User: What is the target, and where does the binder sit?

Advisor: The target is a hydrolase from Bacillota, possibly just one domain of it. The binder, a 121-residue nanobody, sits on a mostly helical surface formed by stretches near the two ends of the target chain. All structures and binding effects here are computed, not measured, and may be mistaken.

User: These are the starting sequences, each numbered sequentially rather than by an antibody scheme.

Target: MYSDYYLSDEHAVLRLAKEWREHKKIIIALDFDNTVYDFHHEGHTYADIFELLRACKEYGCYIVLFAARGDNENEFMTNYLKEHGIEIDGINENLPVVPFQTRKIYYNILLDDRAGLLSAYCTLKEALRIVSKDS

Nanobody: QVQLVESGGGLVQAGGSLRLSCTASGYGFRRMIMAWYRQAPGKERELVAAIANDGLTDYADSVKGRFTISRDNTKNTVSLQMDSLKPEDTAVYYCNALYLRPSLGISKEFWGQGTQVTVSS

In silico complex, binder last:
Amino acid sequence: MYSDYYLSDEHAVLRLAKEWREHKKIIIALDFDNTVYDFHHEGHTYADIFELLRACKEYGCYIVLFAARGDNENEFMTNYLKEHGIEIDGINENLPVVPFQTRKIYYNILLDDRAGLLSAYCTLKEALRIVSKDS
Amino acid sequence: QVQLVESGGGLVQAGGSLRLSCTASGYGFRRMIMAWYRQAPGKERELVAAIANDGLTDYADSVKGRFTISRDNTKNTVSLQMDSLKPEDTAVYYCNALYLRPSLGISKEFWGQGTQVTVSS
Repeated sequence: MYSDYYLSDEHAVLRLAKEWREHKKIIIALDFDNTVYDFHHEGHTYADIFELLRACKEYGCYIVLFAARGDNENEFMTNYLKEHGIEIDGINENLPVVPFQTRKIYYNILLDDRAGLLSAYCTLKEALRIVSKDS
Repeated sequence: QVQLVESGGGLVQAGGSLRLSCTASGYGFRRMIMAWYRQAPGKERELVAAIANDGLTDYADSVKGRFTISRDNTKNTVSLQMDSLKPEDTAVYYCNALYLRPSLGISKEFWGQGTQVTVSS
């Protein structure tokens, strides 16, 4: 157990659930390559991430794609995600519901293979369980 | 294995108070989000209050200002102080624990058997 206040899984889950209940929706920042897309064509699956994202959308969330790809690939990424049942609300920018402008995009949680994806996946899944009446 | 044992339910007149208690046995209390849920007849189970190991709380809008959740990590207990009770608070109240080790892919949920709270007008 760590002493630093924010190094707590329990805090992260409950804070996310509280924000979700209070605002009805949360903003999920979603990386593309190796988080939901098999960038190296190695045959990896992303079904668990897709299932969670679809459940979050059904309950109520915004998804902002946060990817290191050029704008000329935005249509490809959008169509790919749509084929997996994921409609995104923006790409690489603050969503209109965010009342300020910053270079860093605002989000409640980040799903990214370089940002502790298992921990973030579990945090989002458990927050959804808390806020949904189906769990 | 974790077991949750509730106590403190009962019958009370509107405007009265009750204090629910839940004791967790077994492992990992400090890695649990503790919560109280309630279910009235013919209604879905709903969150009443939750508390993280560091004291962060979350309350349903219907109970804010009237109910207070607290935990004692040395006694492995969570309590719900319910003041200014209304007939609408009548329900079975369930203690809930969510044990989390996300870096290990572990998430386990435990429920108490429930305790009846009845608020008469």

What does the replacement Y59E in the nanobody's CDR2 do?

Advisor: It is predicted to be tolerated, with no real change, so the starting design stays. Y59 hydrogen bonds to target R21 through its backbone, while E59 hardly reaches R21. Despite the opposite charges, no salt bridge forms.

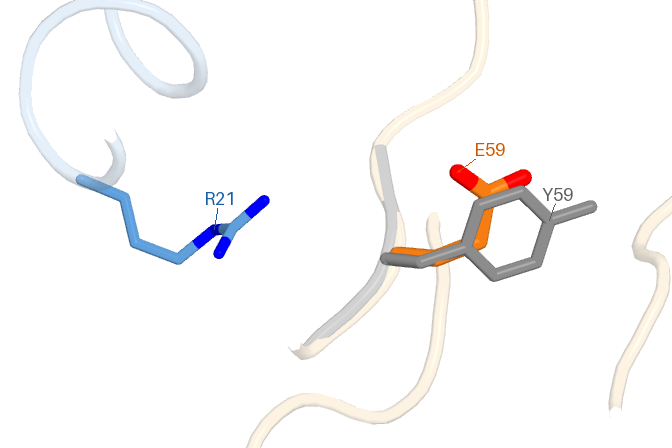
Y59E beside target R21, with the old side chain in gray, the new one in orange and target residues in blue. Dashes in these pictures mark polar contacts in a single prediction; a bond that most other predictions lack is treated as absent in the text.

User: What about the neighbouring replacement, D58I?

Advisor: This mutant outperforms the start in silico and becomes the best design so far. D58 lies against target L14 and K18 and forms a salt bridge with R21, but it is also near the like-charged E22. Isoleucine keeps the L14 and K18 contacts and sheds both charge interactions. A nonpolar group probably suits the leucine and the lysine's hydrocarbon stem well enough to outweigh the lost bridge. Elsewhere, binder Y37 meets target K133, while binder L98 leaves target I130.

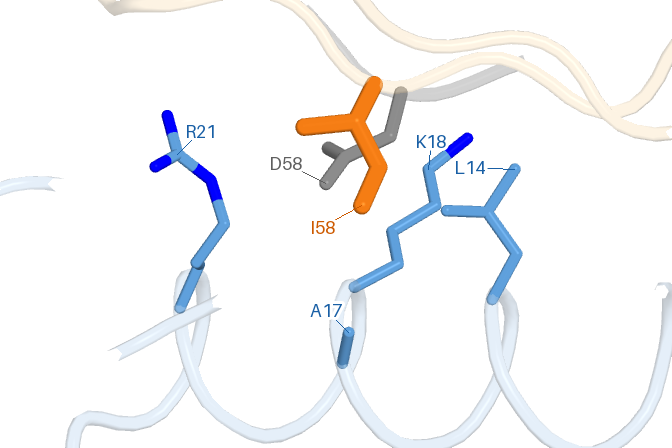
D58I with target L14, A17, K18 and R21.

User: With I58 in place, how does P102L in CDR3 fare?

Advisor: The predicted effect is positive, and L102 is carried forward. Proline touches target D9 and S119. Leucine retains both, reaches C122 and T123, and adds a backbone hydrogen bond to D9. It likely helps by filling more space and by supplying the backbone NH that proline lacks. Binder S103 also gains a backbone hydrogen bond to target S119, although binder N53 and L100 each lose a contact and L100 picks up target D9.

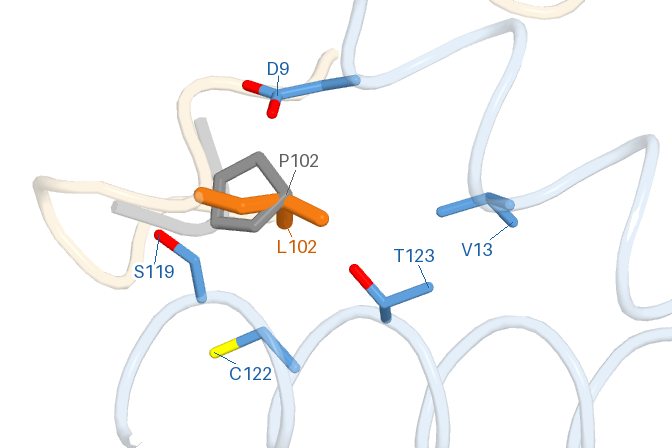
P102L with target D9, V13, S119, C122 and T123.

User: What happens with L56R in CDR2?

Advisor: It is predicted to be severely damaging relative to the best design so far, D58I/P102L. L56 rests against target L14 and R15, whereas the mutant has no reliable modelled placement, so its contacts are unknown. Arginine may be unwelcome because it replaces nonpolar packing with a positive charge near R15 and K18.

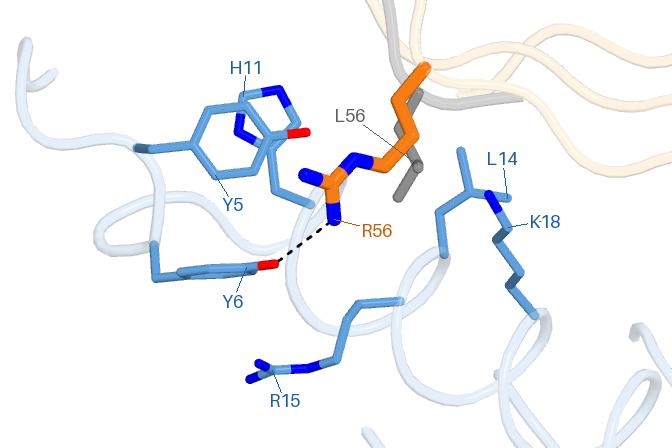
L56R with target Y5, Y6, H11, L14, R15 and K18.

User: And G105N in CDR3?

Advisor: This mutant underperforms in silico and is set aside. Glycine and asparagine both only graze target L118 and C122. Binder L100 regains target E126, but binder L102 and S103 lose their contacts with target S119. The added side chain may disturb the loop while offering little itself.

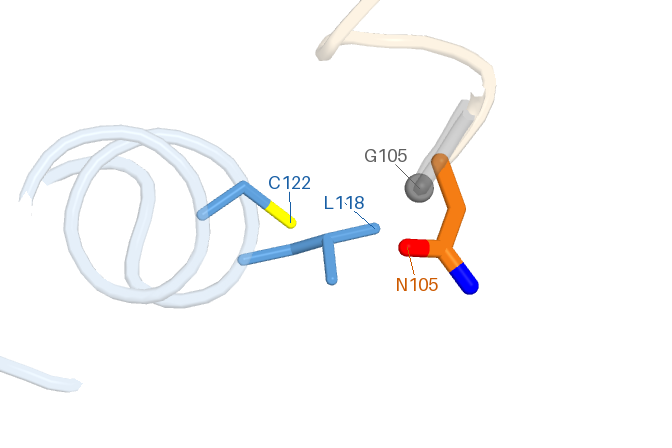
G105N with target L118 and C122.

User: How does S107H, further along that loop, compare?

Advisor: The predicted effect is strongly negative, so serine stays. Both residues lie against target E126 and hydrogen bond to it, so the contacts do not explain the drop. The ring may be too bulky here.

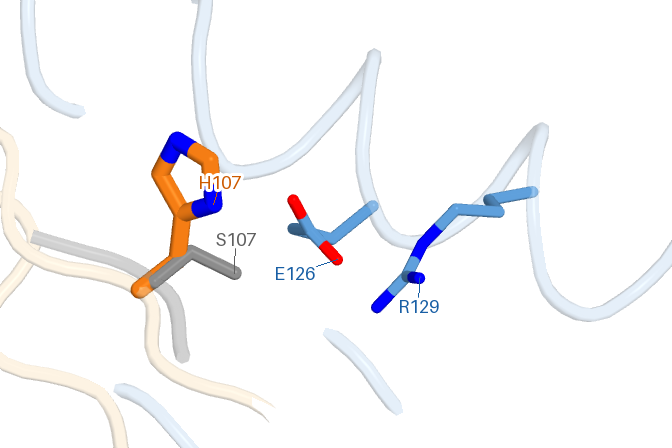
S107H with target E126 and R129.

User: What does R30G do in CDR1?

Advisor: It is predicted to be tolerated, about level with the best design so far, and is not adopted. R30 lies against target M1, while glycine only brushes M1 and E10. That contact with the chain's end seems to contribute little.

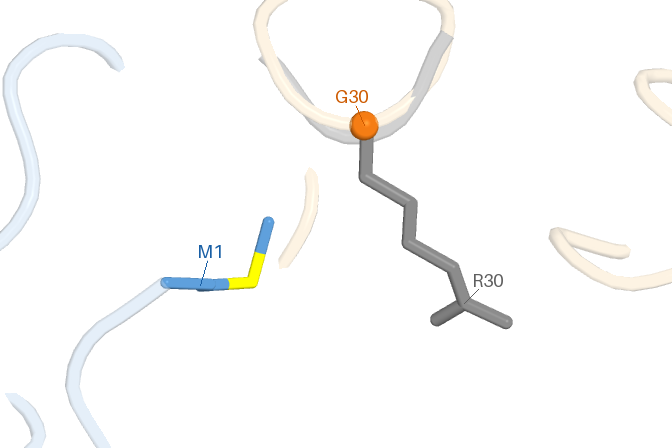
R30G with target M1.

User: What about G105R?

Advisor: It underperforms D58I/P102L in silico and is dropped. Arginine packs against target L118, which glycine scarcely touches, and binder L47 gains target R21 and D134. However, three binder-to-target contacts disappear: Y59 with R21, L98 with E126, and L102 with S119. The new side chain appears to shift the interface unfavorably.

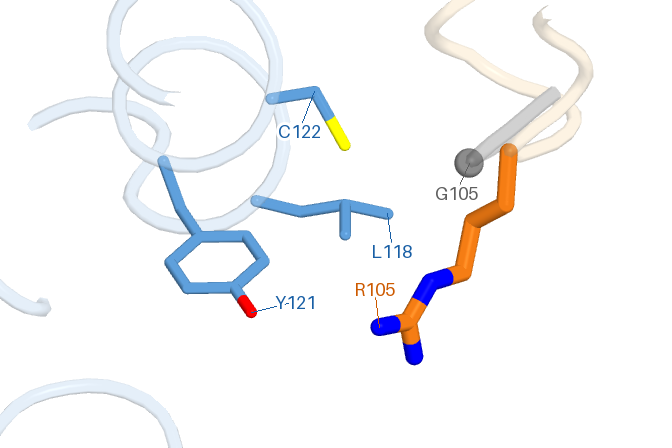
G105R with target L118, Y121 and C122.

User: How does L100T in CDR3 turn out?

Advisor: The predicted effect is sharply negative, and leucine is retained. L100 fits against target D9, E10 and V13. The shorter, more polar threonine loses V13 and only skims the other two, suggesting that this spot needs leucine's nonpolar reach.

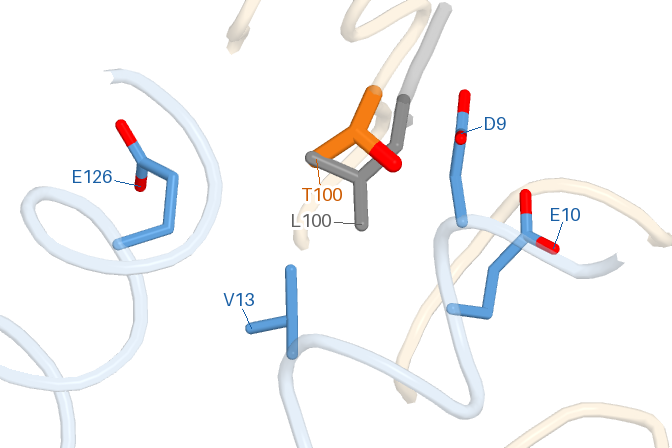
L100T with target D9, E10, V13 and E126.

User: What does L56E do?

Advisor: It is predicted to be damaging and is not kept. Glutamate preserves leucine's contact with target L14, loses R15 and forms a salt bridge with K18. That charge pair apparently cannot make up for the lost nonpolar packing.

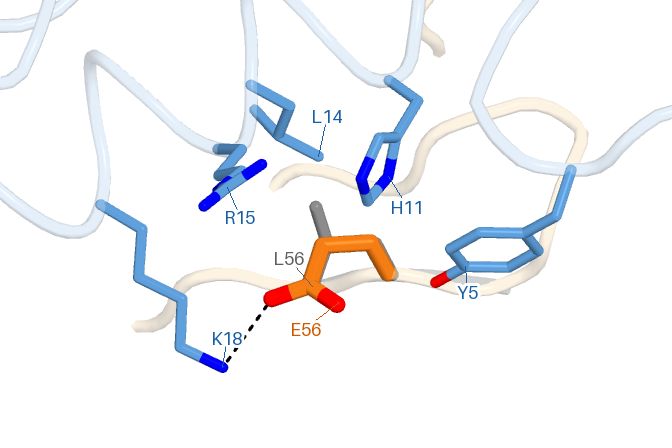
L56E with target Y5, H11, L14, R15 and K18.

User: And L56S?

Advisor: This mutant also underperforms in silico, leaving L56 in place. Where leucine packs against target L14 and R15, serine makes only glancing contact with H11 and L14. Since a positive, a negative and a small polar side chain all fall short, the position seems to favor hydrophobic bulk.

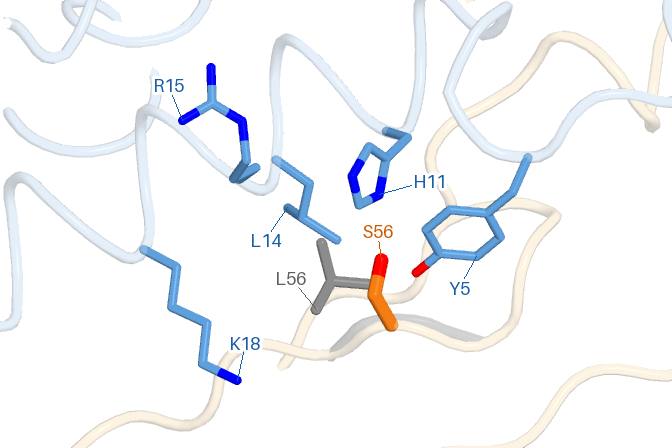
L56S with target Y5, H11, L14, R15 and K18.

User: What is the effect of S107G?

Advisor: It is predicted to be advantageous, making D58I/P102L/S107G the best design so far. Serine's packing and hydrogen bond with target E126 give way to a backbone hydrogen bond with target R129. Binder L98 also reaches R129, and framework L47 gains target R21 and a backbone hydrogen bond to D134, while binder Y59 loses its bond to R21. Removing the side chain may let the loop settle better, which would also fit the poor result with histidine.

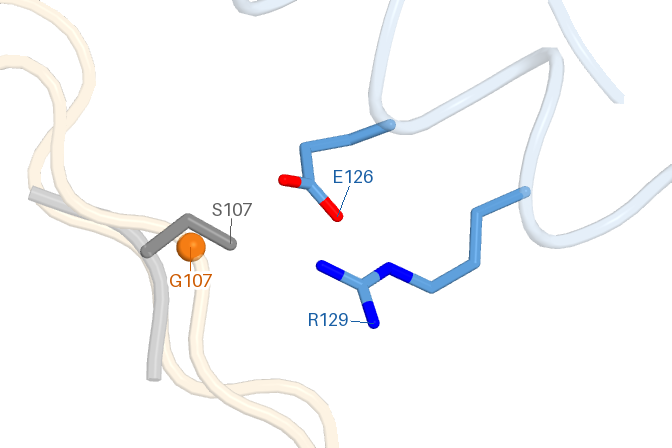
S107G with target E126 and R129.

User: On that background, what about L102F?

Advisor: It underperforms by a wide margin in silico, so L102 remains. Phenylalanine keeps the backbone hydrogen bond to target D9 and the packing with D9, C122 and T123. It adds V13 and E126 but loses S119, and binder R30 touches target M1. Despite its wider reach, the rigid ring probably fits this space less well than leucine.

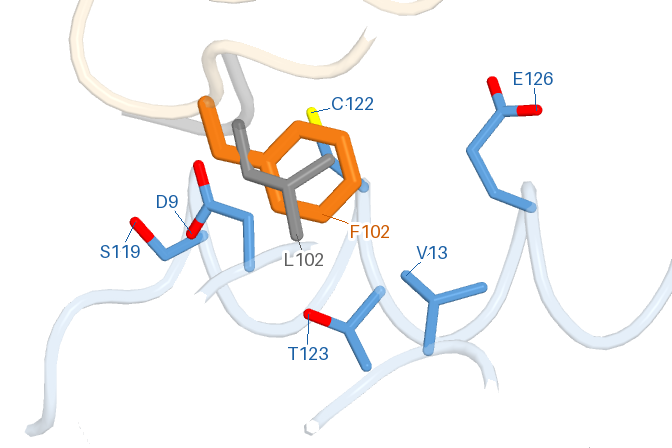
L102F with target D9, V13, S119, C122, T123 and E126.

User: How does G105I fare?

Advisor: The predicted effect is heavily negative, and glycine stays. Isoleucine packs against target L118, which glycine only grazes, but binder L102 loses target S119. Asparagine and arginine cost that same contact, which suggests that glycine permits a loop shape that seats L102.

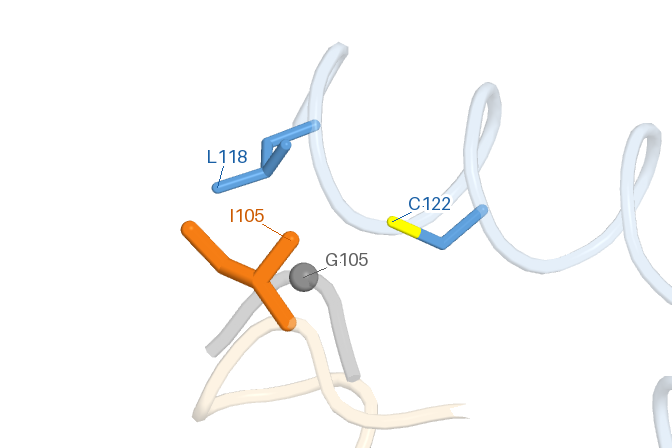
G105I with target L118 and C122.

User: What happens with L100K?

Advisor: It is predicted to be highly damaging and is discarded. In the best design so far, L100 touches target D9, E10, V13 and E126, while the lysine mutant cannot be placed with confidence. Three acidic neighbours might seem to invite a positive charge, but this result and threonine's both point to a need for nonpolar packing.

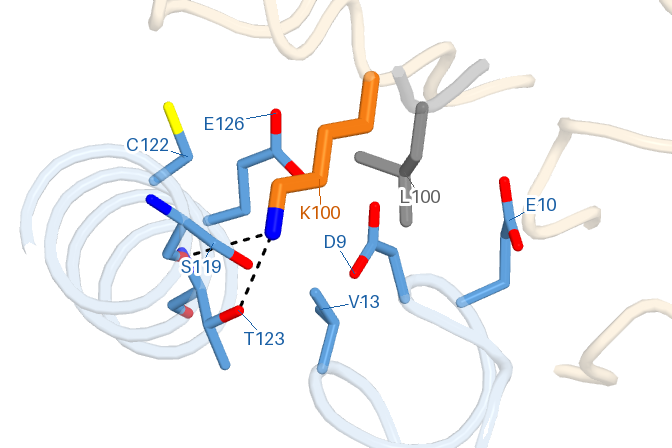
L100K with target D9, E10, V13, S119, C122, T123 and E126.

User: And A52L in CDR2?

Advisor: This mutant underperforms badly in silico, so alanine is kept. A52 sits against target E10 and L14, and leucine yields no dependable model of the complex. There is probably little room for more than a methyl group.

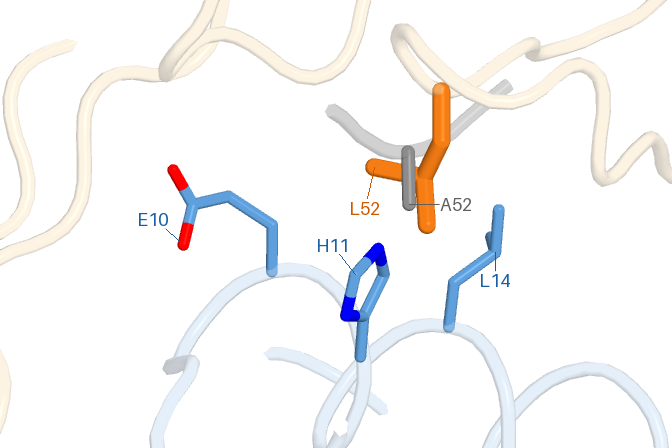
A52L with target E10, H11 and L14.

User: Which design is best overall?

Advisor: D58I/P102L/S107G, which far outperforms the start in silico and has a confidently predicted interface.

Its sequence is: QVQLVESGGGLVQAGGSLRLSCTASGYGFRRMIMAWYRQAPGKERELVAAIANDGLTIYADSVKGRFTISRDNTKNTVSLQMDSLKPEDTAVYYCNALYLRLSLGIGKEFWGQGTQVTVSS

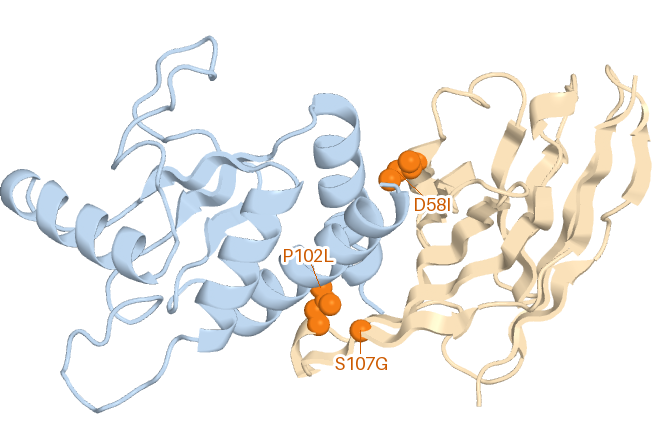
The whole final complex, with the target in pale blue, the binder in pale orange and side chains that differ from the start as orange spheres.

User: What does this target want from a binder?

Advisor: The predictions favor well-sized aliphatic side chains against its helices. In CDR2, binder L56 covers target H11, L14 and R15, I58 covers L14, A17, K18 and R21, and the small A52 fits against E10 and L14. In CDR3, L100 meets target D9, E10, V13 and E126, while L102 meets S119, C122 and T123 and hydrogen bonds to D9 through its backbone. Glycine is favored at binder positions 105 and 107, the latter bonding through its backbone to target R129.

The final model also has binder I33 against target V13 and L14, binder D54 hydrogen bonded to H11, and binder E109 forming salt bridges with R129 and K133, though none of these is varied. Binder positions 30 and 59 each tolerate the replacement tried.

The predictions argue against charged or small polar residues at 56 and 100, an aromatic ring at 102, and added bulk at 52, 105 and 107. Although this surface carries many charges, a close nonpolar fit is predicted to serve better than a salt bridge at both 56 and 58.